The target is the ParE toxin of a parDE type II toxin-antitoxin system from Chitinophagaceae.

Toxin sequence (possibly a single domain; its residues carry no prefix below): MQINYTTDAFYALIQLVNYIESKNTQGAGLRWLSRFEKFLERKLKSASQIKLCNNIAFQQLNLRCIYFNEWIVAFSVYEDSVLIEALLHKSRISD

Starting antibody Fv (heavy chain H: and light chain L:, each numbered sequentially): VH: EVKLVESGGGLVQPGGSLSLSCAASGFAFEFYYMTWVRQPPGKALEWLALIRNIFDDGTTEYSASVKGRFTISRDNSQSILYLQMNALRAEDSATYYCTRLFIVGSPFYYWGQGTTLTVSS VL: DIQMTQSPASLSVSVGETVTITCRATKNVGIYLAWYQQKQGRSPQLLVYAANSLADGVPSRFSGSGSGTQFSLRINSLQSEDFGNYYCQHPYSDIATFGGGTKLEIK

Folding the sequences together gives this model.
């Protein structure tokens, strides 16, 4: 299963890792990224079986959601890949 | 799976030129910084050059040892990294590796198998 | 530019021993220091990042420590597969810099 990102979603990931790094002990962002990547690899093995997001706007876009700590990962499923379309804090939406 | 494959190495005379390629797959190539690192036979690793991602407009950096002679470039549509090497010298003889970098401070986690350049008369 | 000085340049030891390799930076690099293992004829492999964080799949007998300008890689209970070359590296902030390497040989 290949994991792809939209440009905006990947930029959000870069900004989040840099933010965690700037607000915590040095190396925290790098360790967070390592855990996040493992989480994606594990969860998205069964990406087509994951339910649509509870958020109505994301449902209308046919997006599925998974949760990593306080973060929502919204994605689309294709034949041999997934496309991560948003990465955002769960306080920003209900899902 | 992240995969990097270098190619284009060979035998070149001093003063000659050669272009190396690094084919990337398994990740969104354009979102990452890319680097070249070389290793002369039996010697230490040496970082050579970096090219930034699309968010930093593909800007470049070079080590002093190659600045002015080597040019790093990328084709994001084909996911290929290049190293154009001009004015080659005997001390440029090495195995050349490409690596991927996520952000400032990230380690070089993924390496290709390397491609070997020999510069001799 | 930041220079990285590794010591020792080479070390001859037996399986089961504990070794420590050191790396010194000419400027404060915080904790941004990585360690790589390279077996003969192979590409380097990441062992440690951010001074003391083990890369995925690396055995717990490896550990990194240090901050600022002084760093160490420790290998407890050496195994036959641990022989090879070891490099420290300050990852990119402006320019990435590798140490000169340490060759770890079987006695």
């Amino acid at each position: 299963m290949q994991i792809n990102y939209t440009t905006d979603a990947f930029y959000a990931l870069i900004q989040l890792v840099n933010y965690i790094e700037s607000k915590n002990t040095q190396g925290a962002g790098l360790r967070w990224l390592s855990r996040f990547e493992k989480f994606l690899e594990r969860k998205l093995k069964s990406a087509s079986q994951i339910k649509l997001c509870n958020n109505i706007a994301f449902q209308q876009l046919n997006l599925r959601c998974i949760y990593f700590n306080e973060w929502i990962v919204a994605f689309s499923v294709y034949e041999d890949s997934v496309l991560i379309e948003a990465l955002l804090h769960k306080s920003r939406i209900s899902d | 799976e992240v995969k990097l494959v270098e190619s284009g190495g060979g035998l070149v005379q001093p003063g000659g030129s050669l272009s190396l390629s690094c084919a990337a797959s398994g990740f969104a190539f354009e979102f990452y910084y890319m680097t070249w690192v070389r290793q002369p036979p039996g010697k230490a690793l040496e970082w050579l050059a970096l090219i930034r991602n699309i968010f930093d407009d593909g800007t470049t950096e070079y080590s002093a040892s190659v600045k002015g002679r080597f040019t790093i470039s990328r084709d994001n549509s084909q996911s290929i990294l290049y190293l154009q090497m001009n004015a080659l010298r005997a001390e440029d003889s090495a195995t050349y590796y490409c690596t991927r970098l996520f952000i400032v401070g990230s380690p070089f986690y993924y390496w290709g198998q390397g491609t070997t350049l020999t510069v001799s008369s | 530019d930041i220079q990285m000085t590794q010591s020792p340049a080479s070390l001859s030891v037996s399986v089961g021993e504990t070794v420590t390799i050191t790396c010194r930076a000419t400027k404060n690099v915080g904790i941004y220091l990585a360690w790589y293992q390279q077996k003969q004829g192979r590409s380097p492999q990441l062992l440690v990042y951010a001074a003391n964080s083990l890369a995925d799949g690396v055995p717990s007998r490896f550990s990194g420590s240090g901050s600022g300008t002084q760093f160490s890689l420790r290998i407890n209970s050496l195994q036959s597969e641990d022989f090879g070359n070891y490099y420290c590296q300050h990852p990119y902030s402006d320019i990435a810099t590798f140490g000169g390497g340490t060759k770890l040989e079987i006695k």

All structures and outcomes here were computed, and none was tested experimentally.

The first variant combined H:p.Phe55Tyr with L:p.Tyr32Arg and was predicted to bind far more weakly than the starting design. H:Phe55 in CDR-H2 had rested against the toxin's helical Thr7, Tyr11 and Ile14, while L:Tyr32 in CDR-L1 had hydrogen-bonded to Glu21 and leaned on Gln26. The variant could not be placed reliably, so the cost of the added hydroxyl and of the lost ring remained unclear.

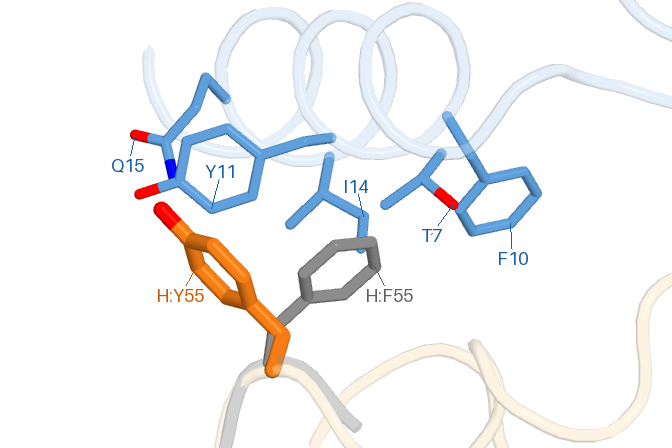
H:p.Phe55Tyr overlaid on the earlier pose near Thr7, Tyr11 and Ile14, with the old side chain gray, the new one orange and toxin residues blue. Dashes in these pictures mark polar contacts in a single prediction; only those that persist from model to model count as bonds in the text.

With L:p.Ile31Val and L:p.Ile95Pro, predicted binding became tighter. L:Val31 kept isoleucine's contact with Gln26, including a backbone hydrogen bond, which needs no particular side chain. L:95 in CDR-L3 had no steady contact before or after, and H:Ile103 loosened its hold on Leu30. The contacts did not explain the gain, but this became the current lead.

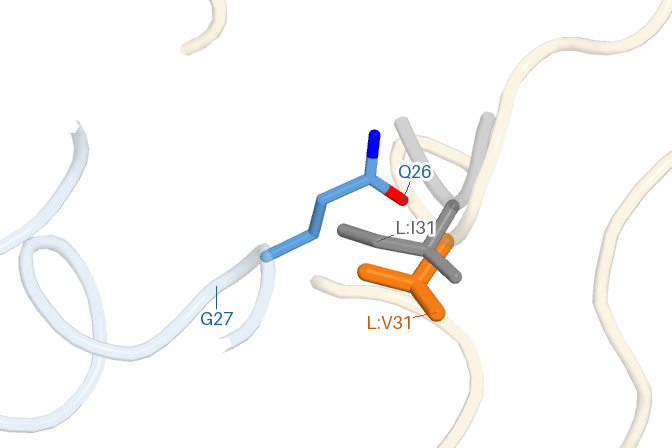
L:p.Ile31Val beside Gln26 and Gly27.

Three CDR-H3 mutations, H:p.Leu101Ser, H:p.Ile103Leu and H:p.Ser106Phe, gave a variant predicted to bind more tightly than the current lead. H:Ser106 had only grazed Leu30, whereas phenylalanine settled against Val17, Leu30 and Leu33. Covering that hydrophobic patch plausibly helped, although it was not tested alone. H:103 remained marginal, H:101 made no lasting contact, and L:Tyr32 drew away from Leu30. All three were carried forward.

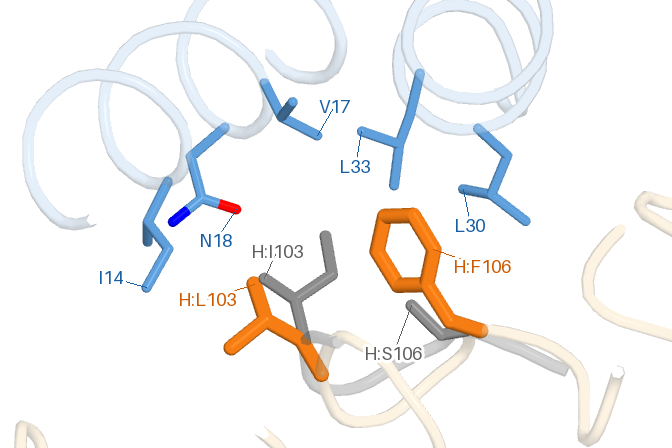
H:p.Ser106Phe and H:p.Ile103Leu with Ile14, Val17, Asn18, Leu30 and Leu33.

Predicted binding was much weaker after H:p.Phe55Met, L:p.Tyr32Asn and L:p.Asp56Asn. These removed two interface rings and the charge with which L:Asp56, in CDR-L2, had formed a salt bridge to Lys38. No trustworthy complex emerged to show which loss mattered, and the lead was kept.

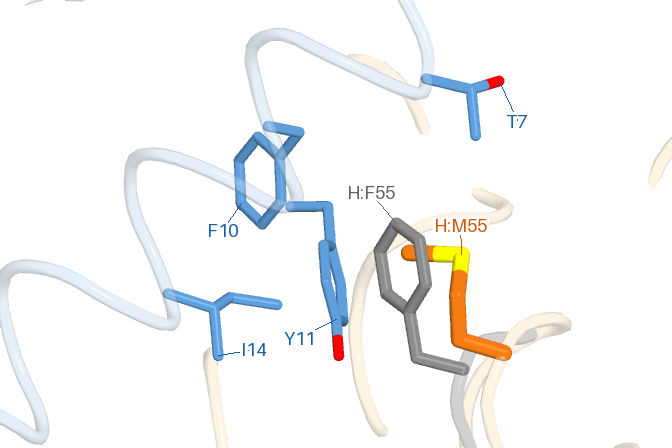
H:p.Phe55Met superimposed on the earlier pose, near Thr7, Phe10, Tyr11 and Ile14.

The variant carrying L:p.Val31Pro, L:p.Tyr32Thr and L:p.Tyr49Gly was also predicted to bind far more weakly. In the lead, the framework residue L:Tyr49 lay against Leu30 and Arg31 and hydrogen-bonded to Ser34. Glycine has no side chain to do this, threonine was probably too short to reach Glu21, and proline may have distorted the backbone next to Gln26. The binding position was too uncertain to check these ideas.

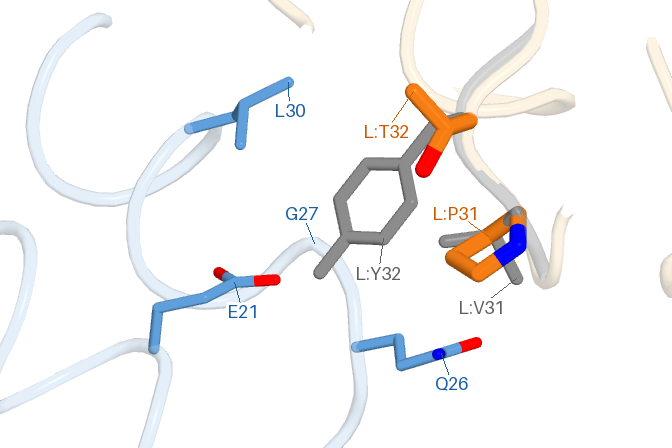
L:p.Tyr32Thr and L:p.Val31Pro overlaid on the earlier pose, by Glu21, Gln26, Gly27 and Leu30.

H:p.Asp57Gly, H:p.Leu103Met and L:p.Pro91Thr together led to tighter predicted binding. Leucine at H:103 had merely brushed Ile14 and Asn18, but methionine made firm contact with both, perhaps because its long, unbranched chain reached them more easily. The other two positions had no steady toxin contact either way, though they could have contributed through loop shape. This variant became the current lead.

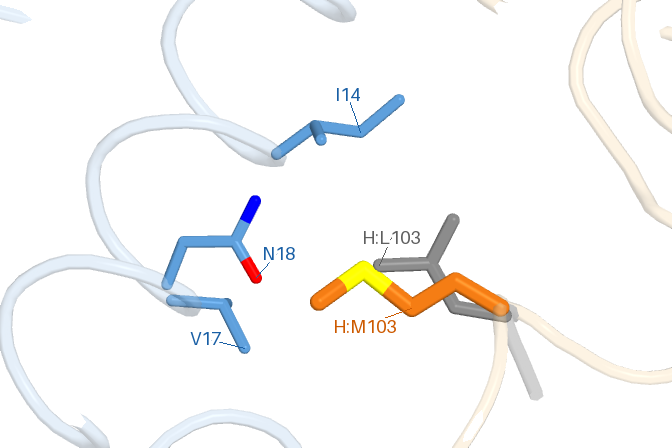
H:p.Leu103Met next to Ile14, Val17 and Asn18.

Combining H:p.Phe55Leu, H:p.Phe102Ile and L:p.Asp56Asn made predicted binding far weaker. H:Phe102 in CDR-H3 had spanned Phe10, Leu13, Ile14, Val17 and Leu33, and isoleucine missed Leu13 and Val17. H:Leu55 lost Thr7 and Ile14, and L:Asn56 lost the salt bridge. H:Tyr32 also left Phe10, and L:Tyr32 left Gln26. A new backbone hydrogen bond from H:Phe27 to Gln2 evidently did not compensate.

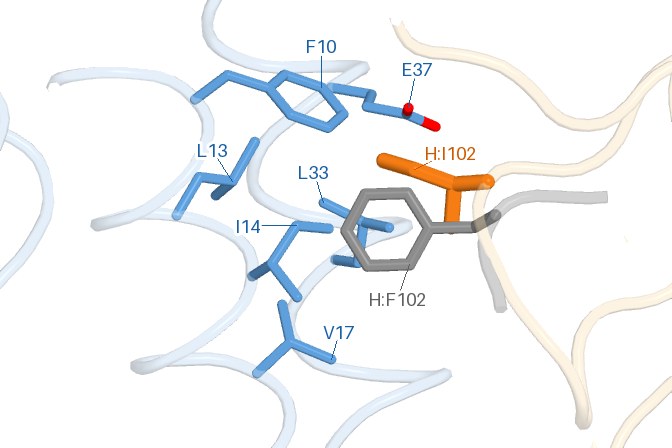
H:p.Phe102Ile among Phe10, Leu13, Ile14, Val17 and Leu33.

The pair H:p.Phe102Leu and L:p.Tyr49Leu was predicted to bind much more weakly than the current lead. H:Leu102 retained only Phe10 and Leu33, while L:Leu49 kept Leu30 but lost Arg31. Both sites stayed hydrophobic, suggesting that the reach or flat face of a ring mattered at one or both.

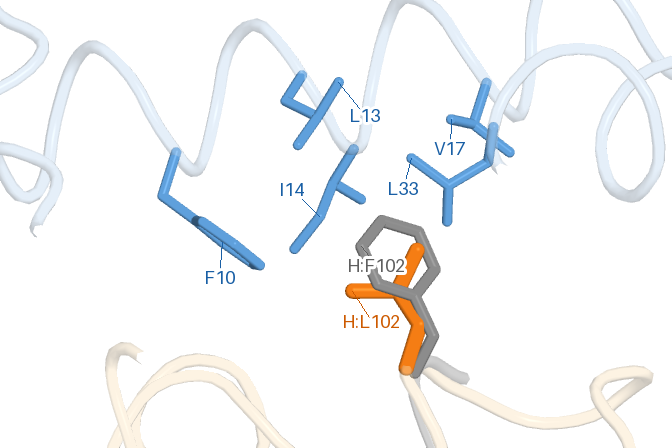
H:p.Phe102Leu facing Phe10, Leu13, Ile14, Val17 and Leu33.

A large fall in predicted binding followed H:p.Phe102Leu, H:p.Phe106Val and L:p.Val31Ile. Leucine at H:102 gave up the same contacts as before, H:Val106 lost Val17 and only skimmed Leu30 and Leu33, and H:Met103 slipped off Asn18. L:Ile31 held Gln26 as valine had, and L:Tyr32 regained Leu30, so the shrunken CDR-H3 side chains were the likelier cause.

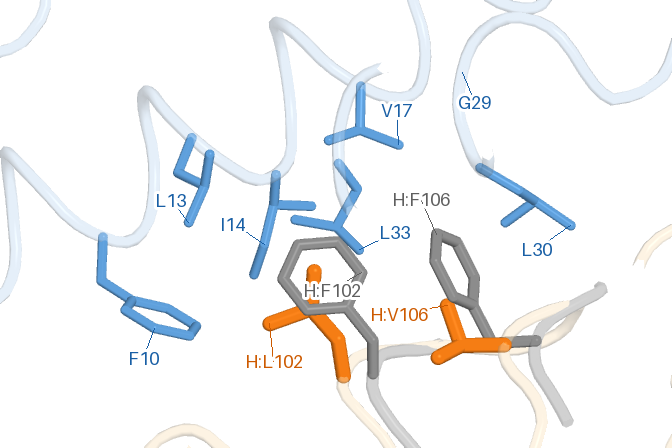
H:p.Phe102Leu and H:p.Phe106Val with Phe10, Ile14, Val17, Leu30 and Leu33.

The variant with H:p.Phe102Met, L:p.Asn52Trp and L:p.Asp56Gln was predicted to bind more weakly. Methionine preserved the ring's contacts except Val17, which may explain why the decline was milder than with isoleucine or leucine. L:Trp52 lay against Arg31, which asparagine had hardly reached, but neutral L:Gln56 could not form the Lys38 salt bridge. The lead was unchanged.

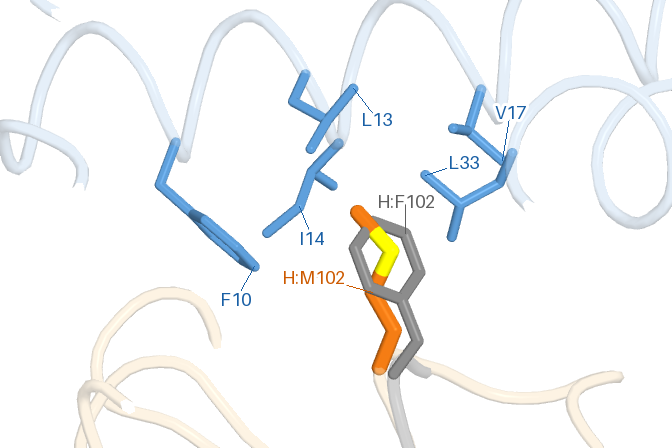
H:p.Phe102Met with Phe10, Leu13, Ile14, Val17 and Leu33.

For L:p.Tyr32Ser, L:p.Ala50Trp and L:p.Asp56His, the prediction was much weaker binding. L:Ala50 had sat just within reach of Gly27, Leu30 and Arg31, where tryptophan may have lacked room. The Glu21 and Lys38 partners were replaced too, and with no dependable structure the effects could not be separated.

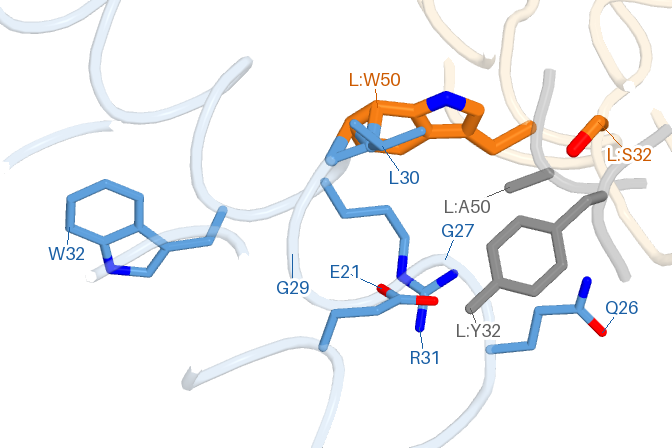
L:p.Ala50Trp and L:p.Tyr32Ser near Glu21, Gln26, Gly27, Leu30 and Arg31.

H:p.Met103Ile with L:p.Tyr32Arg was predicted to bind far more weakly. L:Arg32 formed a salt bridge with Glu21, but lost tyrosine's snug fit against Glu21 and Gln26. H:Ile103 kept Ile14 and lost Asn18. A complementary charge apparently could not make up for the combined loss of packing.

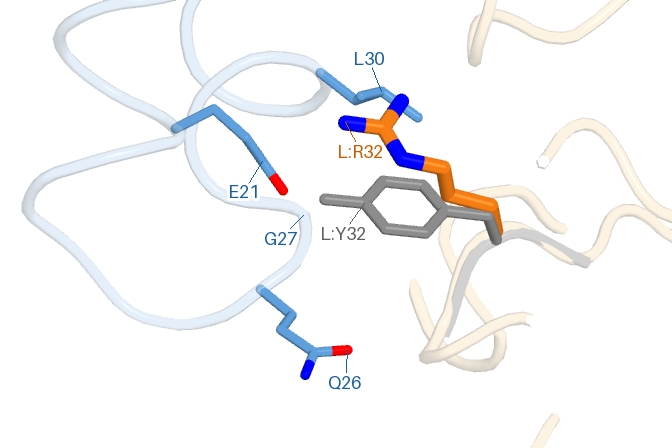
L:p.Tyr32Arg beside Glu21, Gln26 and Leu30.

Far weaker binding was likewise predicted for H:p.Asn53Met with L:p.Tyr32Ser. H:Asn53 had been only lightly in contact with Ile14. Serine retains a hydroxyl, but probably holds it too far from Glu21 and offers Gln26 no ring. The complex was not reliably modelled, so disruption of CDR-H2 by methionine also remained possible.

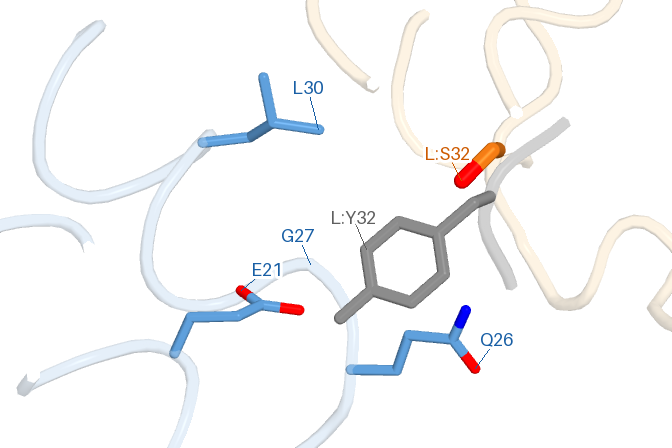
L:p.Tyr32Ser with Glu21, Gln26, Gly27 and Leu30.

Introducing H:p.Phe31Thr, H:p.Phe102Asn and L:p.Tyr49Lys produced much weaker predicted binding. H:Phe31 in CDR-H1 had covered Tyr5, Thr6, Thr7 and Phe10. Polar side chains probably suited the two phenylalanine sites poorly, and lysine may have been repelled by Arg31, though no credible placement was found to confirm this.

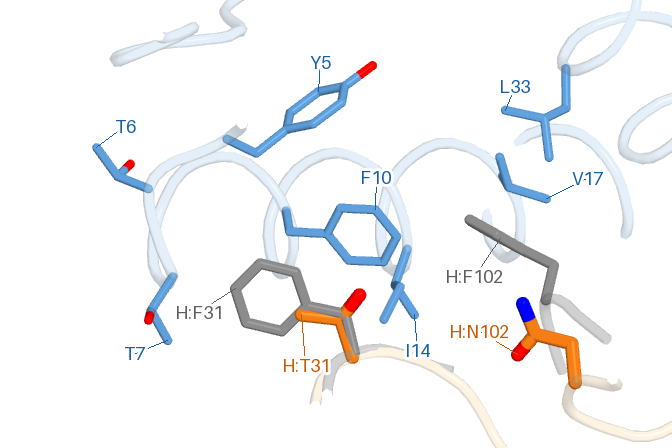
H:p.Phe102Asn and H:p.Phe31Thr laid over the earlier pose, with Tyr5, Thr7, Phe10, Ile14 and Leu33.

The variant with H:p.Phe102Thr and L:p.Asp56Leu was predicted to bind far more weakly than the current lead. Threonine reached only Leu33, presumably leaving much of the hydrophobic patch unfilled. L:Leu56 still lay against Lys38 but had no charge to pair with it.

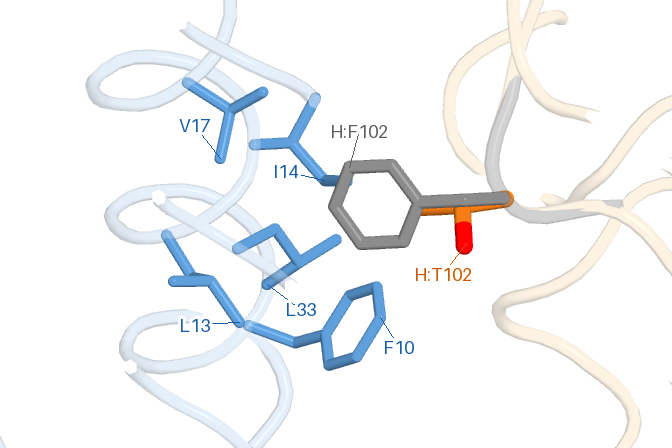
H:p.Phe102Thr opposite Phe10, Leu13, Ile14, Val17 and Leu33.

The best design overall was therefore the sixth variant, which was predicted to bind far more tightly than the start and had a confidently modelled interface. Relative to the start, it carried H:p.Asp57Gly, H:p.Leu101Ser, H:p.Ile103Met, H:p.Ser106Phe, L:p.Ile31Val, L:p.Pro91Thr and L:p.Ile95Pro.

Final sequence: VH: EVKLVESGGGLVQPGGSLSLSCAASGFAFEFYYMTWVRQPPGKALEWLALIRNIFDGGTTEYSASVKGRFTISRDNSQSILYLQMNALRAEDSATYYCTRSFMVGFPFYYWGQGTTLTVSS VL: DIQMTQSPASLSVSVGETVTITCRATKNVGVYLAWYQQKQGRSPQLLVYAANSLADGVPSRFSGSGSGTQFSLRINSLQSEDFGNYYCQHTYSDPATFGGGTKLEIK

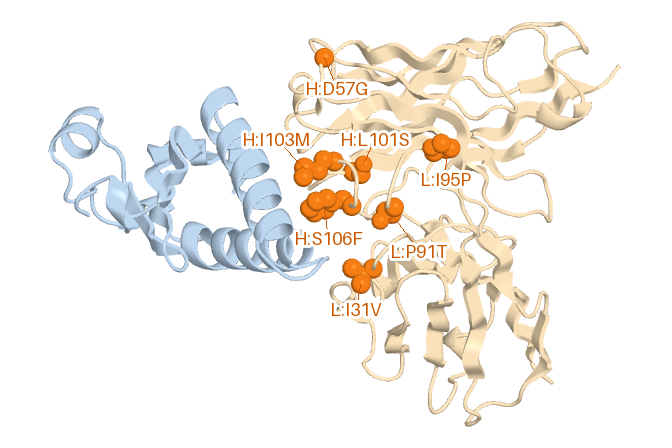
The final complex, with the toxin pale blue, the antibody pale orange and side chains that differ from the start as orange spheres.

Because mutations always came in groups, the preferences at individual positions were inferences. The predictions favored broad aromatic coverage of the toxin's hydrophobic helical surface: H:Phe102 across Phe10, Leu13, Ile14, Val17 and Leu33, H:Phe106 over Val17, Leu30 and Leu33, and H:Phe31 and H:Phe55 around Thr7 and Phe10, with H:Tyr32 also on Phe10. A flexible methionine at H:103 suited Ile14 and Asn18.

On the light chain, they favored tyrosine at L:32 for Glu21 and Gln26, tyrosine at L:49 for Leu30 and Arg31, a backbone hydrogen bond from L:31 to Gln26, and an acidic L:56 opposite Lys38. They argued against swapping the interface rings for smaller, aliphatic or charged side chains, and against removing the charge at L:56. The predicted gains came from variants that kept those anchors and changed the weakly engaged or non-contacting positions around them.